The target was a GntR family transcriptional regulator from Erysipelotrichaceae, possibly just one domain of it: MFSIKTQSRIPIFEQLKKQILEYISAGVLHGDDQLPSVRMLASSLGINPNTVAKAYQELEAKHIIYKVQGKGCFICPDHIDVLIREEKLSQFDDCVRDMKRHSIAADELEGRIRRIYREEDQHA

The starting binder was a nanobody (VHH) of 116 residues: EVQLVESGGGLVQAGGSLRLFCAASGFTLSDSDTAWLRQAPGKRREWVALINVGGATLYADSVKDRFTISRDNAKNTVSLQMNSLKPEDTAIYFCARILPGGKALWGQGTQVTVSS

Backbone model:
Amino acid sequence: MFSIKTQSRIPIFEQLKKQILEYISAGVLHGDDQLPSVRMLASSLGINPNTVAKAYQELEAKHIIYKVQGKGCFICPDHIDVLIREEKLSQFDDCVRDMKRHSIAADELEGRIRRIYREEDQHA
Amino acid sequence: EVQLVESGGGLVQAGGSLRLFCAASGFTLSDSDTAWLRQAPGKRREWVALINVGGATLYADSVKDRFTISRDNAKNTVSLQMNSLKPEDTAIYFCARILPGGKALWGQGTQVTVSS
């Protein structure tokens, strides 16, 4: 399911993409599973259908999902782990570019990475 | 102990109804997304219904308009009302708590058998 933070700097369509990748990684969605329709997901979340469509179009461009005309969108079954990893790294790069635009130093980002990796050991 | 326990499964005739329950212990269900999935014999597990933190719901096309997911925060449960059941709905039904980092907590499952 898709939880949206309207006050986040992250655009809503990027949040949707991230959550779809999380569901695939968690084993809730698998290759060839059908995603909710654009209209159903938009209605459920109370957001513009064009925002959902943009998220799906971008996932399709990265070969994470595929479209079957008249039936909808489905999770690609081939090499999905590699494609998810590449998409997550691409999203990280975009975040870093944005932080660079706001004059956040690379050394600060490196320090935050190390701190966060230490915290993950505490959440077992 | 953190766990999910499904219940309410059984044998029912086609056209009948069942209500499944997913009870959480050791954590609050409303703090995360909850999904119902099912696994039919010889098939992989597939998603059926989802409810998010805010209460918004989604359904797979195969069960839309027949199944209803809901959450009872006071009882810390999620339920799945299944109406107009068909033999192809026969499966083990699982609830899952979706966690950050691409992880999930799974229940043990409850068997639903729909006879013709």
């Amino acid at each position: 399911m898709f939880s949206i933070k309207t006050q986040s700097r992250i655009p809503i369509f990027e949040q949707l993409k991230k959550q779809i990748l999380e569901y695939i990684s968690a084993g809730v969605l698998h290759g060839d599973d059908q995603l909710p329709s654009v209209r159903m997901l938009a209605s459920s979340l109370g957001i513009n259908p064009n925002t959902v469509a943009k998220a799906y179009q971008e996932l399709e461009a990265k070969h994470i999902i595929y479209k079957v005309q008249g039936k909808g969108c489905f999770i690609c079954p081939d090499h999905i782990d590699v494609l998810i990893r590449e998409e997550k790294l691409s999203q990280f790069d975009d975040c870093v570019r944005d932080m660079k635009r706001h004059s956040i130093a690379a050394d600060e980002l490196e320090g935050r990475i190390r701190r966060i990796y230490r915290e993950e050991d505490q959440h077992a | 102990e953190v766990q999910l326990v499904e219940s309410g499964g059984g044998l029912v005739q086609a056209g009948g109804s069942l209500r499944l329950f997913c009870a959480a212990s050791g954590f609050t269900l409303s703090d995360s997304d909850t999904a119902w999935l099912r696994q039919a014999p010889g098939k992989r597990r597939e998603w059926v219904a989802l409810i998010n933190v805010g209460g918004a719901t989604l359904y797979a096309d195969s069960v839309k308009d027949r199944f209803t997911i809901s959450r009872d925060n006071a009882k810390n449960t999620v339920s799945l009302q299944m109406n107009s059941l068909k033999p192809e709905d026969t499966a083990i039904y699982f609830c899952a708590r979706i966690l950050p980092g691409g992880k999930a907590l799974w229940g043990q499952g409850t068997q639903v058998t729909v006879s013709s």

The site on the target included the N-terminal Met1 and Phe2, a helical stretch from Glu22 to Ala26, the loop running on to Pro36, and another helical stretch bearing Met40, Leu41, Ser44 and Leu45. The nanobody met it with all three CDRs and several framework residues. Numbering is sequential along each chain and follows no antibody scheme.

All structures and effects on binding described here came from computation, and none from experiment. Each trial put one mutation into the working design, meaning the best binder up to that point, and was compared with it.

The first trial made G101Y in CDR3, and predicted affinity stayed about level with that of the working design. Gly101 had hydrogen bonded to the target's Glu22 through its backbone, and tyrosine did the same without finding a partner for its ring. A backbone contact can often survive a change of side chain, which probably explained the tolerance. Glycine was kept.

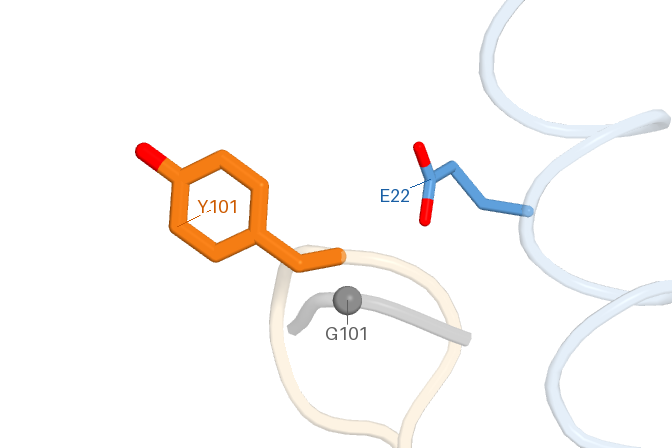
G101Y beside the target's Glu22, with the old side chain in gray, the new one in orange and target residues in blue. Throughout, dashed lines are the polar contacts of just the one model drawn; the text goes by what most predictions agree on, which may be fewer bonds.

Relative to the working design, G101K seemed in the model to favor complex formation. Lysine retained the backbone hydrogen bond to the target's Glu22, while the binder's Asp33 lost one to the target's Ser3. These contacts did not explain the gain. A positive charge near acidic Glu22 may have helped, although no salt bridge appeared. Lys101 was carried forward.

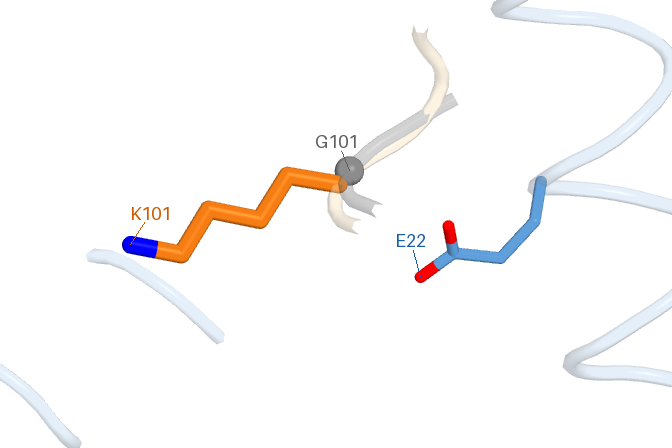
G101K shown with the target's Glu22.

For G102A, at the next CDR3 position, binding was computed to be weaker. Gly102 had used its backbone to hydrogen bond with the target's Glu22 and with the backbone of Ala26. Alanine kept the Ala26 bond and rested against Glu22 and Ser25, but the bond to Glu22 disappeared. Even a methyl group may have disturbed the close approach of this loop to the helix, and the mutation was dropped.

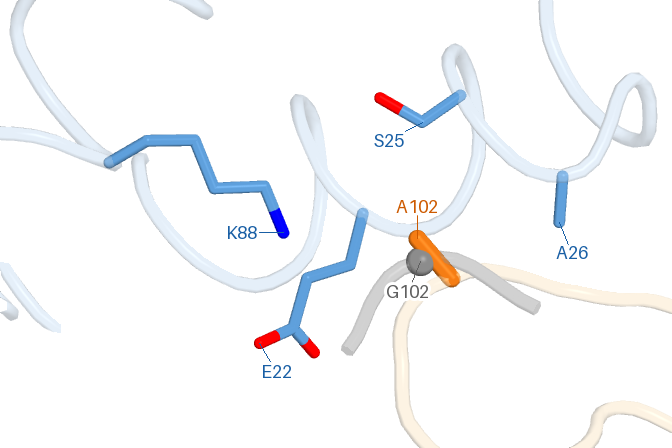
G102A with the target's Glu22, Ser25, Ala26 and Lys88.

With L58F in CDR2, the working design was predicted to be outperformed. Leu58 had lain against the target's Met1, Pro36, Met40, Leu41 and Ser44. Phenylalanine kept Pro36, Leu41 and Ser44, left the methionines in this model, and reached Leu45. The broad, nonpolar ring plausibly fitted this largely hydrophobic patch better than leucine did. Phe58 joined Lys101 in the working design.

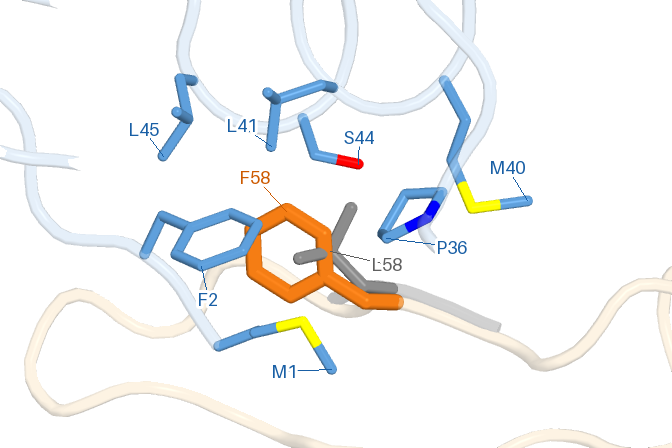
L58F among the target's Met1, Phe2, Pro36, Met40, Leu41, Ser44 and Leu45.

T57A, also in CDR2, produced roughly equivalent binding in the prediction. Both threonine and alanine hydrogen bonded to the target's Ser44 through the backbone. Removing the hydroxyl and a methyl group therefore appeared to take away nothing the interface used. Thr57 stayed.

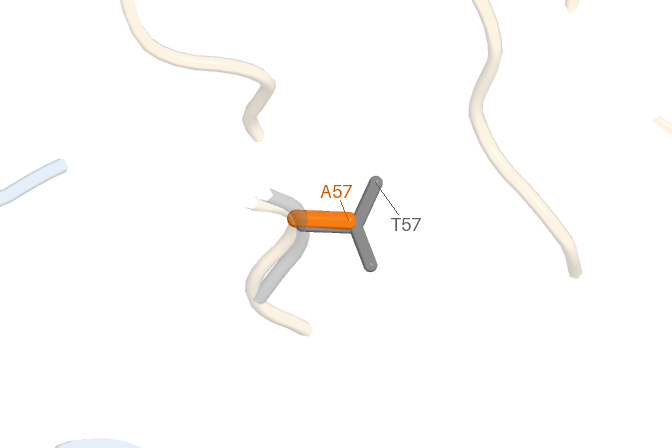
T57A in the binder, with no target residue near enough to be drawn.

After I98M in CDR3, predicted affinity remained about the same. Ile98 had nestled against the target's Tyr23 and Val28, and the longer methionine added Ala26. Elsewhere, the binder's Trp47 lost touch with the target's Met1, and Lys101 lost its backbone bond to Glu22. The gain and losses may have offset one another, or all may have been minor. Isoleucine was retained.

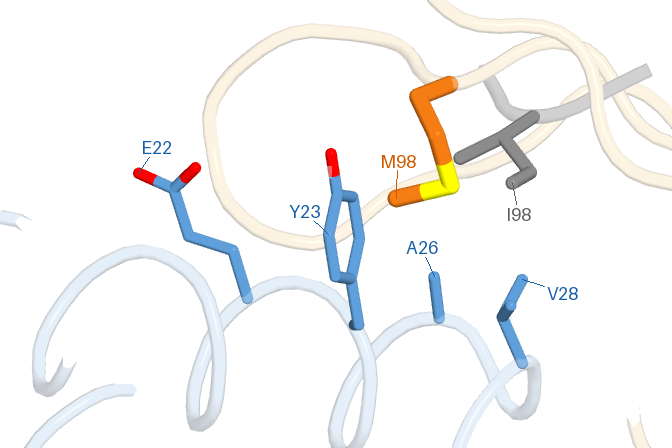
I98M with the target's Glu22, Tyr23, Ala26 and Val28.

In the model, F58Y seemed to disfavor complex formation relative to the working design. Tyrosine still covered the target's Pro36, Leu41 and Ser44, but exchanged Leu45 for Met40, and the binder's Trp47 came away from Pro36. The added hydroxyl formed no hydrogen bond with the target. Shielding a polar group from water without giving it a partner is costly, and that may have shifted the ring. Phe58 remained.

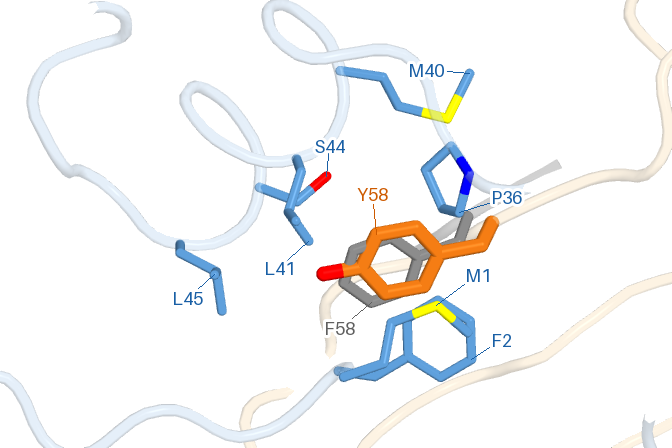
F58Y with the target's Pro36, Met40, Leu41, Ser44 and Leu45.

The computation for Y59R in CDR2 gave essentially unaltered binding. Tyr59 had only grazed the target's Met40, and arginine did no more. Although it neighbored Phe58, this position seemed too peripheral for a new charge to matter. The mutation was not adopted.

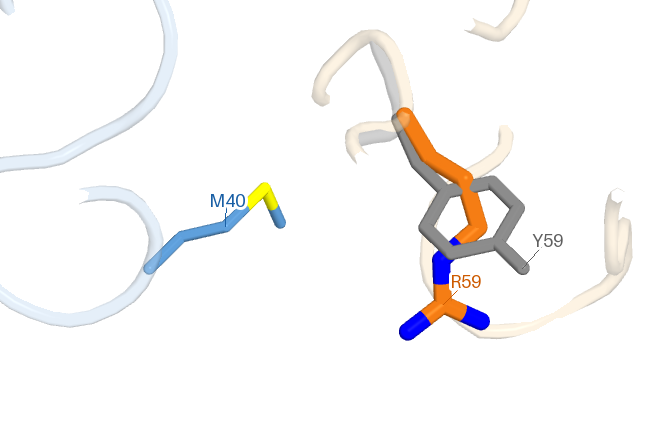
Y59R near the target's Met40.

A variant carrying T57S was expected to match the working design as a binder. Serine preserved the backbone hydrogen bond to the target's Ser44, just as alanine had. Together the two substitutions suggested that the main chain did the work here, with little to choose among small side chains. Threonine was again left in place.

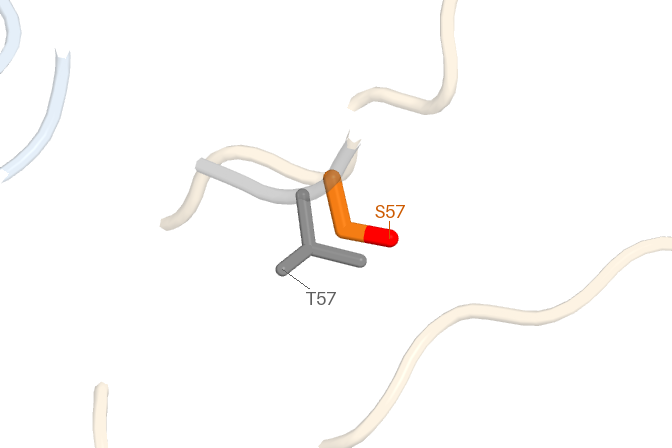
T57S in the binder, with no target residue within drawing distance.

Compared with the working design, I98L gave equivalent modelled binding. Leucine took over the contacts of isoleucine with the target's Tyr23 and Val28. The binder's Lys101 and Gly102 both lost their backbone bonds to Glu22 without an evident penalty, a caution against blaming that lost bond alone for the G102A result. Position 98 appeared to accept several medium-sized hydrophobic shapes, and Ile98 was kept.

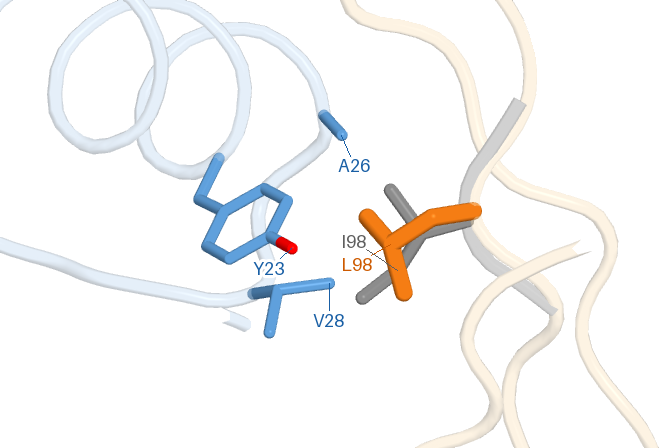
I98L with the target's Tyr23, Ala26 and Val28.

With F58N, predicted affinity fell below that of the working design. Asparagine touched the target's Met1 and Pro36 and hydrogen bonded to Ser44, but no longer reached Leu41 or Leu45. The binder's Ala56 and Asp61 also lost their packing against the target's Ser44 and Gln34, respectively. The new hydrogen bond apparently could not repay the loss of nonpolar contact, and the mutation was discarded.

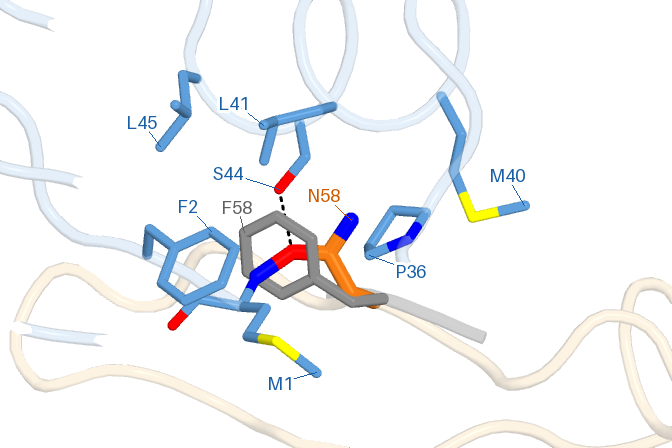
F58N with the target's Met1, Pro36, Leu41, Ser44 and Leu45.

L50R in CDR2 seemed, by prediction, to disfavor complex formation strongly. Leu50 had sat against the target's Met1 and Tyr23. The arginine variant could not be placed on the target reliably, so its contacts were unknown. A long, charged side chain was probably hard to accommodate between these largely nonpolar neighbors. Leucine stayed.

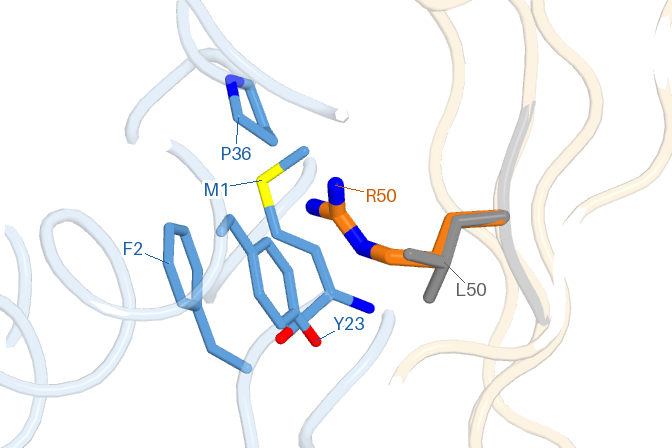
L50R laid onto the earlier design's pose, with the target's Met1, Phe2, Tyr23 and Pro36.

Much weaker binding was computed for F58K. Where phenylalanine had covered the target's Pro36, Leu41, Ser44 and Leu45, the lysine variant yielded no trustworthy binding arrangement. The likely reason was the cost of forcing a charge onto a hydrophobic patch, which fitted the milder setbacks with tyrosine and asparagine. The working design kept Phe58.

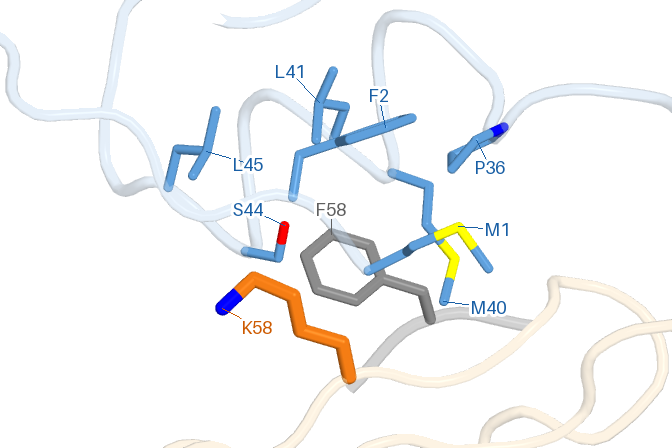
F58K with the target's Pro36, Leu41, Ser44 and Leu45.

Set against G102F, the working design was predicted to remain the better binder. The new ring spread over the target's Leu21, Glu22, Ser25, Glu87, Lys88 and Gln91, and the binder's Phe58 picked up the target's Phe2. However, the backbone bonds from position 102 to Glu22 and Ala26 vanished, as did those from Lys101 to the target's Glu22 and Lys88. Wider contact with a mostly polar surface did not appear to compensate. As with alanine, a side chain here seemed to disturb the seating of the loop, and Gly102 was retained.

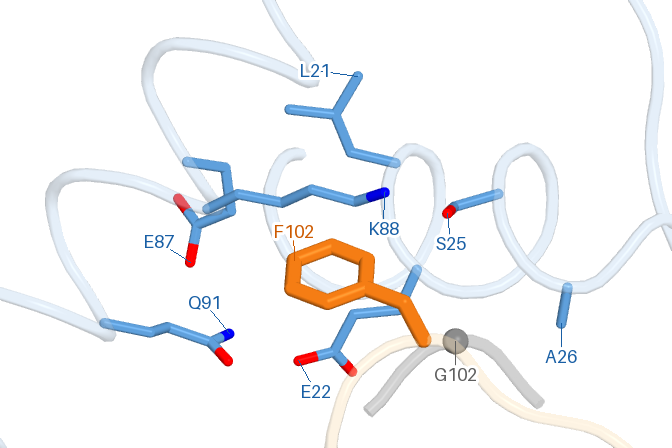
G102F with the target's Leu21, Glu22, Ser25, Ala26, Glu87, Lys88 and Gln91.

Y59G produced about the same predicted binding as the working design. Glycine, like tyrosine, had only marginal contact with the target's Met40. That the whole side chain could go suggested it contributed little to the interface, though this said nothing about the nanobody's own stability. Tyr59 was kept.

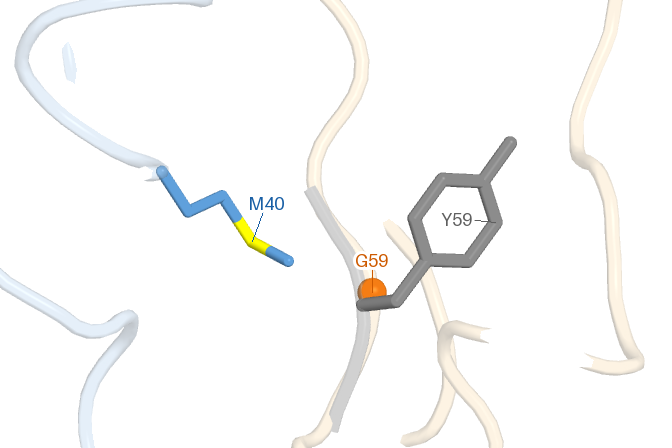
Y59G beside the target's Met40.

Modelled affinity was essentially retained with Y59F. Phenylalanine brushed the target's Met40 as lightly as tyrosine had, and the binder's Phe58 gained a contact with the target's Phe2 to no clear effect. A ring hydroxyl had mattered at position 58 but seemed immaterial one residue along. The working design was unchanged.

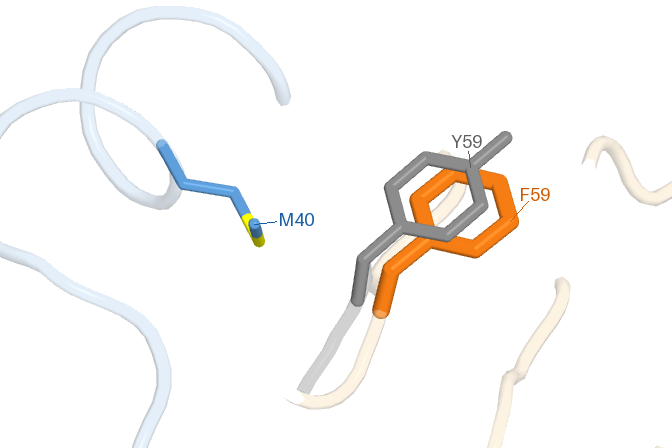
Y59F shown with the target's Met40.

Relative to the working design, L50I was predicted to favor complex formation. Isoleucine met the same target residues as leucine, Met1 and Tyr23, while the binder's Trp47 lost its contact with Met1. The contacts alone did not account for the improvement. Isoleucine branches closer to the backbone, and may have fitted the space more snugly while staying nonpolar. Ile50 was carried forward.

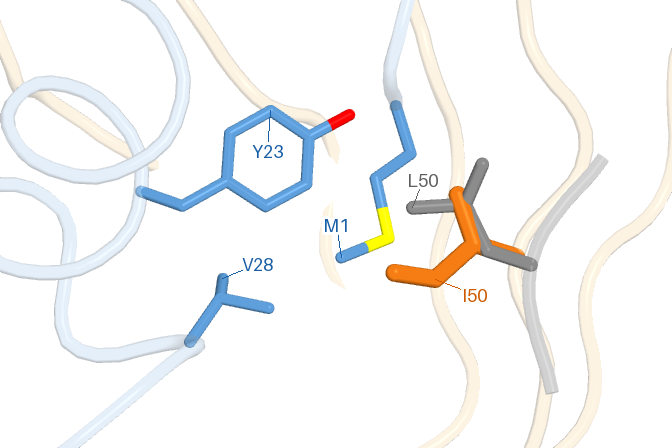
L50I with the target's Met1, Tyr23 and Val28.

For I50Y, the computation indicated weaker binding. Tyrosine still lay against the target's Met1 and Tyr23 and added a hydrogen bond to Tyr23, and the binder's Trp47 regained Met1. These additions did not explain the decline. The larger, partly polar side chain may have crowded a space better suited to a compact aliphatic one. The mutation was set aside.

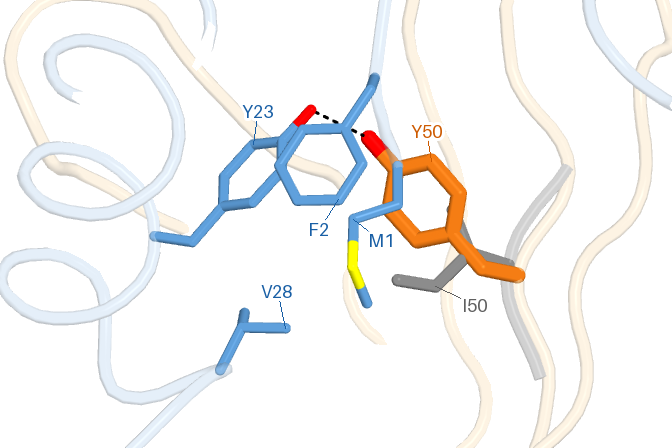
I50Y with the target's Met1, Phe2, Tyr23 and Val28.

The best design overall combined G101K, L58F and L50I. It was predicted to bind far better than the starting nanobody, with a confidently modelled interface.

Its sequence was: EVQLVESGGGLVQAGGSLRLFCAASGFTLSDSDTAWLRQAPGKRREWVAIINVGGATFYADSVKDRFTISRDNAKNTVSLQMNSLKPEDTAIYFCARILPKGKALWGQGTQVTVSS

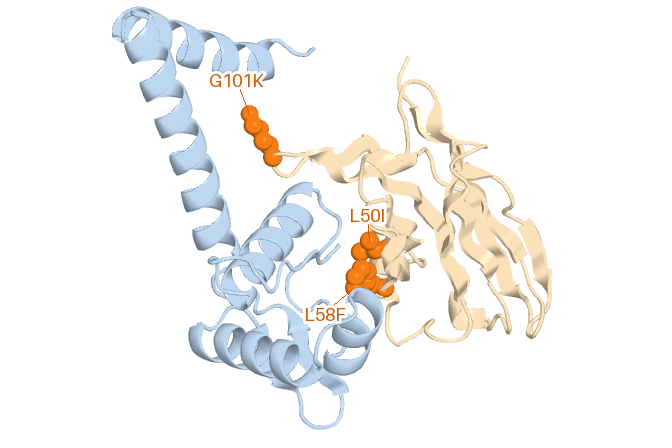
The whole final complex, with the target in pale blue, the binder in pale orange and the side chains changed by L50I, L58F and G101K as orange spheres.

Against this target, the predictions favored well-fitted nonpolar side chains at two CDR2 positions. Binder position 58 did best with phenylalanine, over the target's Pro36, Leu41, Ser44 and Leu45, and position 50 with isoleucine, against Met1 and Tyr23. In CDR3 they favored glycine at 102, with its backbone close to the target's Glu22 and Ala26, and lysine at 101, for reasons the contacts left open. Position 98 accepted isoleucine, leucine or methionine against the target's Tyr23 and Val28, while positions 57 and 59 were indifferent to the substitutions tried.

Other contacts were present in both the starting and final models but were never tested by mutation. The binder's Arg44 formed a salt bridge with the target's Asp33, and the binder's Asp33 and Asp61 hydrogen bonded to Tyr23 and Gln34, respectively. The binder's Leu37, Trp47 and Trp106 lay along the target loop from Gly27 to Pro36, and its Lys64 rested on Met40.

The predictions argued most strongly against a positive charge at binder position 50 or 58. They also disfavored tyrosine at either, asparagine at 58, and both side chains tried at 102. Extra contacts or a new hydrogen bond did not by themselves bring a predicted gain, and the shape and polarity of each side chain appeared to be the better guide.